A binder for this helix-turn-helix transcriptional regulator from Thiohalocapsa faced a mixed surface. Its helices and loops offered nonpolar side chains, charged groups and exposed backbone side by side, and any polar atom stripped of water needed a new partner. Everything said here about structure and binding comes from computation, not measurement.

Target sequence: MSDKFPPLNRRIGDRLRSIRNDRGLSLSQLSDLTGGAFSKSRISNYEQGIRRLSLEGAQVLADALGAVTAAYLLCVDEDPTLSPDEQRLITYYRQADGRGKRTIIATADYQNGLT

Starting nanobody: EVQLVESGGGLVQAGGSLRLFCAASGSTINHSLSAWLRQAPGKRREWVADIGNYGFTHYADSVKDRFTISRDNAKNTVSLQMNSLKPEDTAIYFCARLTFGRRIPGYVSGEGEVYWGQGTQVTVSS

Backbone model:
């Protein structure tokens, strides 16, 4: 066998580690944020893909991390949680009339530098 | 923008109970952490309790088993049930909404947006 663990467990583990590192959190700090529900070693095993992250476990970690969903952590959903500014932009877009929607998109196109 | 308004504070005798409410208006509260903090006279603001999007709760040791944080997504409110109140619980209580996970210890707003209410006074007499 070339792999000891299922490929999905590795993807979930890689995503969890990536989010934790991006937020500057140690394993100990993340364990503390779960209220001690998961030890450092348990979180490490999830990140290495050794241990399967359950749906409830993903919810515990999502609440501890904030601004991510359990579906995203489990690699069921590839779209990360929107930031407050992104949510505000989407709310304004949805409330705008057709002309307003076109203006918002045109501004975004201009800022993206389409040339 | 999120606006937070606390209510339910007041004067209560030691051993009594009180329920605080935090109503949020404006942007959705999805995927954010809701928290209660308190500040006693002459002391630093301290974290009391928090609740995540999936309903997992955490409490400071000083209030564990006496206080219960809960959320009603339909009403866009967060509440704090405070039982077995002590004079040491006297403080201004603030609700907060955080768009990133909190840092422990020494939580600060610098890593994301933190929205605060104006506070509600709780006074526990002996």
């Amino acid at each position: 066998m070339s792999d000891k663990f299922p490929p999905l467990n590795r993807r979930i583990g890689d995503r969890l580690r990536s989010i934790r590192n991006d937020r500057g959190l140690s394993l100990s700090q993340l364990s503390d944020l779960t209220g001690g529900a998961f030890s450092k070693s348990r979180i490490s095993n999830y990140e290495q893909g050794i241990r399967r992250l359950s749906l409830e476990g993903a919810q515990v970690l999502a609440d501890a991390l904030g601004a991510v969903t359990a579906a995203y952590l489990l690699c069921v959903d590839e779209d990360p949680t929107l930031s407050p500014d992104e949510q505000r932009l989407i709310t304004y877009y949805r409330q705008a009339d057709g002309r307003g929607k076109r203006t918002i998109i045109a501004t975004a196109d201009y800022q993206n530098g389409l040339t | 923008e999120v606006q937070l308004v606390e209510s339910g504070g007041g004067l209560v005798q030691a051993g009594g109970s009180l329920r605080l409410f935090c109503a949020a208006s404006g942007s959705t509260i999805n995927h954010s952490l809701s928290a209660w903090l308190r500040q006693a006279p002459g002391k630093r603001r301290e974290w009391v309790a928090d609740i995540g999007n999936y309903g997992f709760t955490h409490y400071a040791d000083s209030v564990k088993d006496r206080f219960t944080i809960s959320r009603d997504n339909a009403k866009n409110t967060v509440s704090l049930q405070m039982n077995s109140l002590k004079p040491e619980d006297t403080a201004i209580y603030f609700c907060a909404r955080l768009t990133f996970g909190r840092r422990i210890p020494g939580y600060v707003s610098g890593e994301g947006e933190v929205y605060w209410g104006q506070g509600t006074q709780v006074t526990v007499s002996s």

Numbering runs sequentially along each chain, not by an antibody scheme. Every swap was made in the nanobody, and each mutant was compared with its parent, the best design up to that point.

The first mutant was L33I+Y54N. The binder's L33 only grazed target D63, whereas Y54, in CDR2, lay against target Q59, A62, D63 and A70 and hydrogen-bonded to the A70 backbone. In this variant, the predicted hold on the target was weaker, and the parent stayed. No reliable pose emerged, but asparagine probably could not span the surface that the ring had covered.

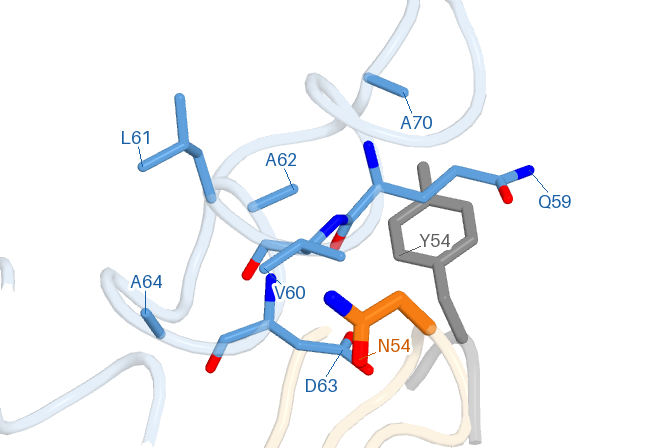
Y54N overlaid on the parent's pose, with the old side chain gray, the new one orange, and target residues including Q59, D63 and A70 blue. Each close-up shows one of several predicted models, with close polar atoms joined by dashes; a bond that most other predictions lack is treated as absent in the text.

H31Y+Y54D changed the same tyrosine along with H31, a CDR1 residue resting on target A67, T69 and T81. The variant showed reduced predicted binding and could not be placed with confidence. A carboxylate beside target D63 may have added repulsion to the loss of the ring.

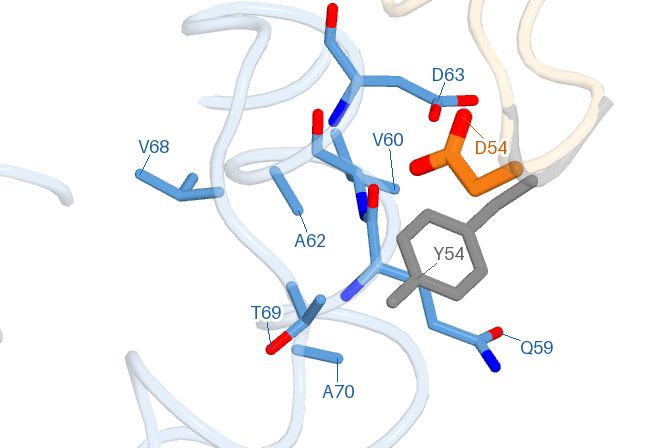
Y54D overlaid near target Q59, D63 and A70.

In N53D+I104Y, the original N53 hydrogen-bonded through its backbone to target D63, and I104, in CDR3, touched target L33. The computed verdict was affinity-reducing. With no dependable pose, repulsion between the new aspartate and target D63 remained only a plausible cause.

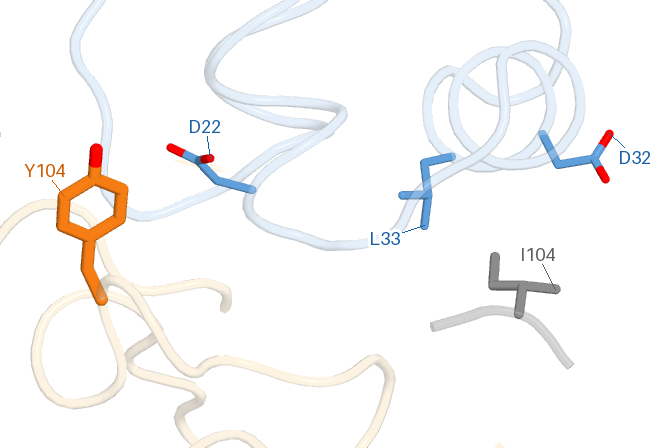
I104Y overlaid near target D22, D32 and L33.

I29G+H31Y+I104Y revisited H31, on the target's A67 loop, and I104, on target L33, and also replaced I29, which had no steady contact. This set greatly improved predicted affinity and became the parent. The pose shifted: Y31 gave up the histidine's backbone bond to target A67 but extended its packing to L82, Y104 lay against target R23, and G29 brushed target Q87. The binder's F100 also gained target L82 and S83, and its H58 settled against target L33.

Broader aromatic contact and a more flexible CDR1 may have allowed this fit, though no swap was isolated. Both tyrosine swaps had appeared in losing mutants, so a poor combination did not rule out its members.

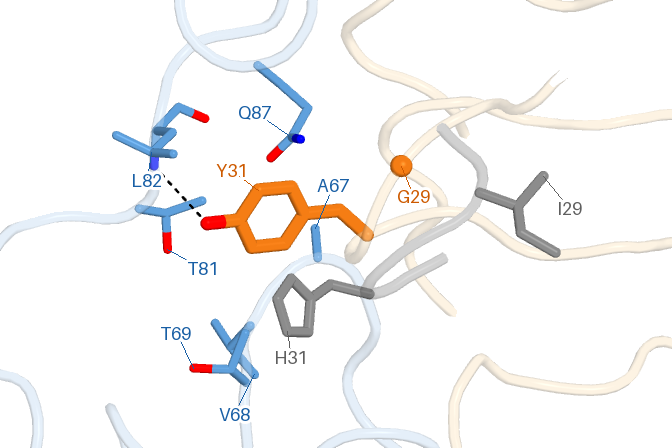
H31Y and I29G with target A67, T69, T81, L82 and Q87.

F56N+H58L altered CDR2, where F56 covered target Q59, V60 and D63 and H58 touched target L33. The model suggested that affinity was higher than before, and both swaps were carried forward. N56 kept the backbone bond to target D63 and added hydrogen bonds to D63 and the Q59 backbone. L58 still met target L33, whose backbone gained a bond from the binder's R103. A small amide likely suited the polar patch, and leucine its nonpolar neighbor, but their contributions could not be separated.

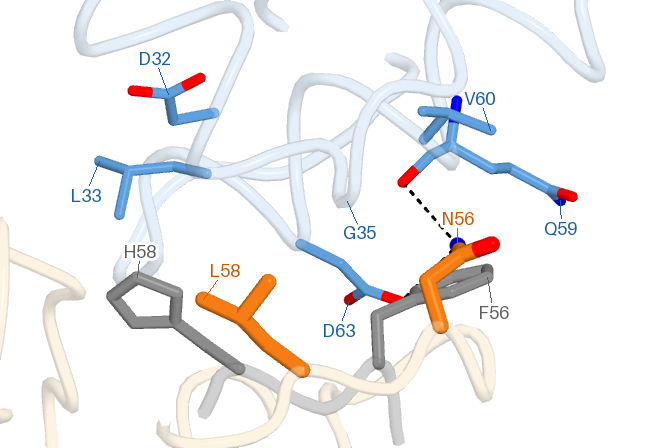
F56N and H58L with target L33, Q59, V60 and D63.

N53Y+R102W replaced N53, bonded to target D63, and R102, which lay against target R23 despite their like charges. Against the parent, it likely lost on predicted binding, by a wide margin. Y53 kept the backbone bond and W102 touched target R23, G66 and A67, but R103 lost its backbone pairing with target L65, and P105 left target L25. The added bulk may have displaced CDR3, outweighing any relief of repulsion.

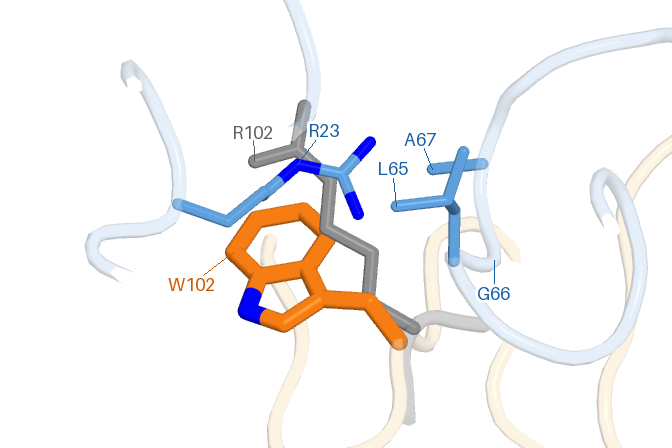
R102W with target R23, L65, G66 and A67.

R102L+G112E again removed the arginine beside target R23, together with a glycine that skimmed target P84. The modelled hold on the target was far weaker. No trustworthy pose remained to show whether the leucine or the new acid was responsible.

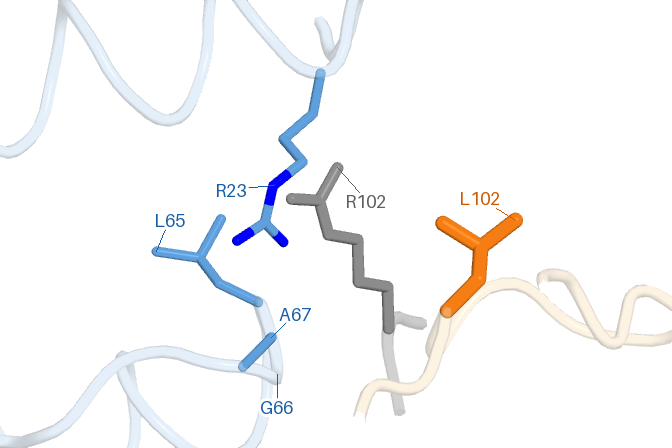
R102L overlaid near target R23, G66 and A67.

Y54W+R102Y+Y104I enlarged the ring lying between target Q59 and A70 and changed both residues touching target R23. The variant showed sharply reduced binding in the prediction, with no settled pose. Tryptophan may have fitted the tyrosine's niche poorly, and returning to I104 may have cost the aromatic contact with target R23.

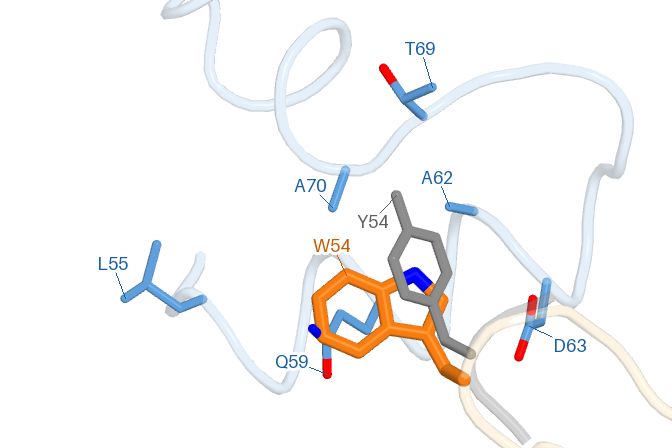
Y54W overlaid near target Q59, D63, T69 and A70.

N53S+Y54D+P105G changed two backbone partners of target D63 and a proline resting on target L25 and Q29. It was predicted to be strongly affinity-reducing. Its contacts were unresolved, but aspartate again risked repelling target D63, and glycine could have loosened a loop that proline had stiffened.

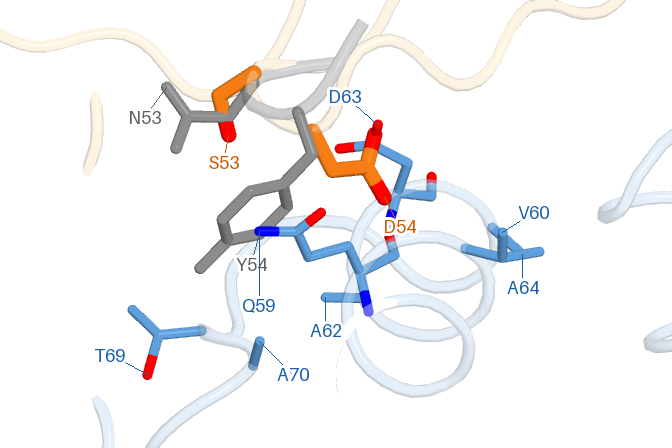
Y54D and N53S overlaid near target Q59, D63 and A70.

In G52R+R103N, the original G52 scarcely reached target D63. R103 lay along target L33, D63 and A64, hydrogen-bonded to the backbones of L33 and D63, and paired its own backbone with that of L65. The swaps greatly weakened expected affinity and left the pose uncertain. Asparagine was probably too short to bridge those sites, and R52 may have crowded CDR2.

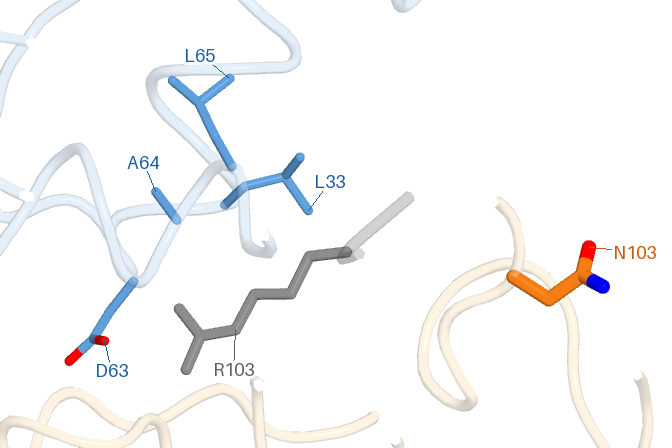
R103N overlaid near target L33, D63, A64 and L65.

Y54F+R103Y removed the hydroxyl that bonded to the target's A70 backbone and put a ring in place of the bridging arginine. The model put affinity far lower than before and gave no firm placement. Lost hydrogen bonds at either position could explain this, so the hydroxyl's own worth stayed unknown.

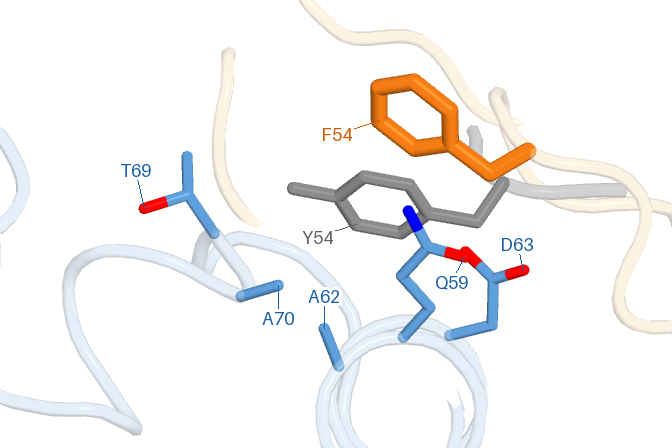
Y54F overlaid near target A62, D63 and A70.

L58Y+G101F+R103N changed the leucine on target L33, a glycine paired with the target's A67 backbone, and the same arginine. Against the parent, it was predicted to lose heavily. No pose was convincing, but besides the shortened bridge, a phenyl ring at 101 may have obstructed the close approach of the two backbones.

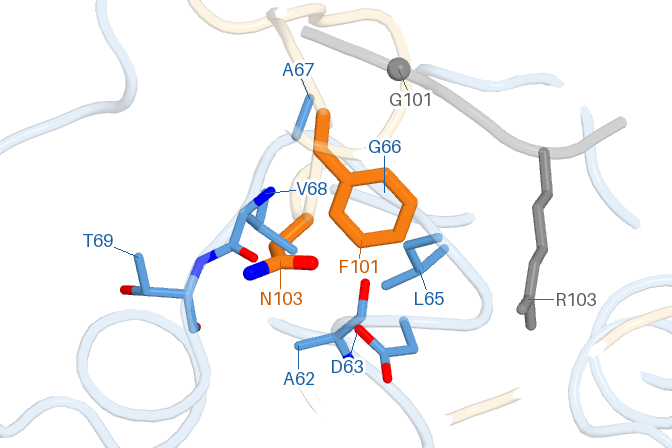
R103N and G101F overlaid near target D63, L65 and A67.

G55K+Y104W+G112I enlarged three residues: G55, backbone-bonded to target D63, Y104 on target R23, and G112 near target P84. The computed hold on the target was much weaker. Crowding or backbone strain from replacing glycines was possible, though there were no reliable contacts to confirm it.

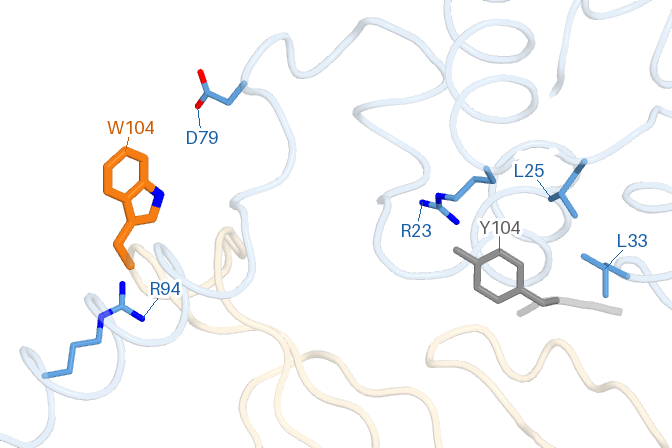
Y104W overlaid near target R23, L25 and L33.

G55R+R103M+G112V changed the same glycines and the arginine spanning target L33 and D63. The variant showed greatly reduced modelled binding. In a shifted pose, R55 kept the backbone bond to target D63 without forming a salt bridge, and neither M103 nor V112 made steady contact. The binder's R102 found the target's D63 backbone, and Y104 and Y107 found target L33, but Y31 lost target A67 and T81, and Y54 lost target T69. Methionine, long but lacking arginine's hydrogen-bond donors, may have left CDR3 unanchored.

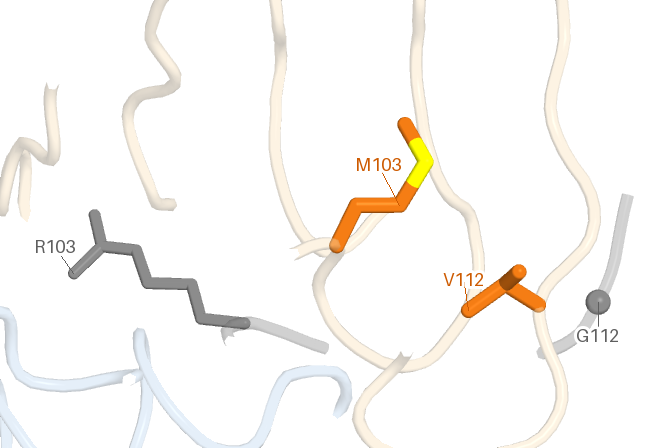
R103M and G112V, with the parent laid onto the mutant's pose.

N56R+Y104T replaced the amide bonded to target Q59 and D63 and the ring on target R23. The prediction classed it as strongly affinity-reducing. R56 still touched target V60 and D63 and kept its backbone bond, but the amide's hydrogen bonds were gone, and T104 merely grazed target L33. Either loss could have mattered, and a positive charge near target D63 apparently did not compensate.

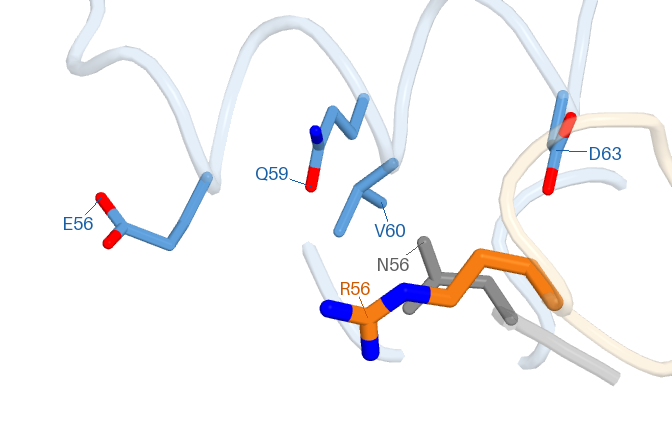
N56R with target E56, Q59, V60 and D63.

The best design overall was I29G+H31Y+F56N+H58L+I104Y, which had a confidently modelled interface and was predicted to bind far better than the start.

Its sequence: EVQLVESGGGLVQAGGSLRLFCAASGSTGNYSLSAWLRQAPGKRREWVADIGNYGNTLYADSVKDRFTISRDNAKNTVSLQMNSLKPEDTAIYFCARLTFGRRYPGYVSGEGEVYWGQGTQVTVSS

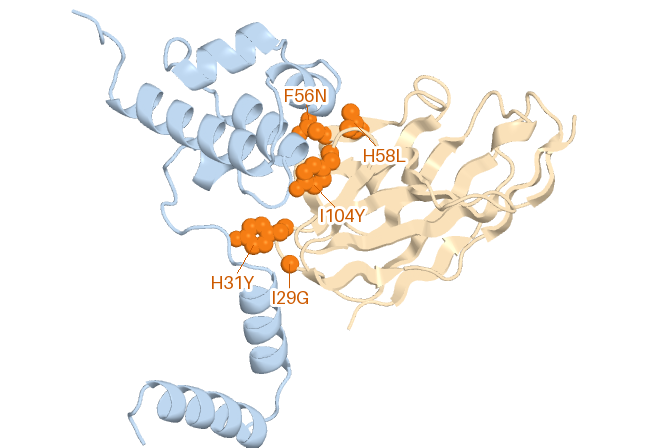
The whole complex, with the target pale blue, the binder pale orange, and side chains that differ from the start as orange spheres.

For this target, the predictions favored a CDR2 whose backbone at positions 53 to 56 gathered around target D63, with tyrosine at 54 reaching target A70, glycine at 55 and a small amide at 56. In CDR3, they favored glycine at 101 against the target's A67 backbone and arginine at 103, with the length and donors to bridge target L33 and D63. Packing came from Y31 and F100 around target A67, L58 on target L33, R102 and Y104 on target R23, and P105 on target L25 and Q29.

The predictions disfavored combinations that put acids near target D63, replaced Y54, R102 or R103, or enlarged the interface glycines, although no swap was tested alone. Shape and hydrogen bonding appeared to be better guides here than charge matching.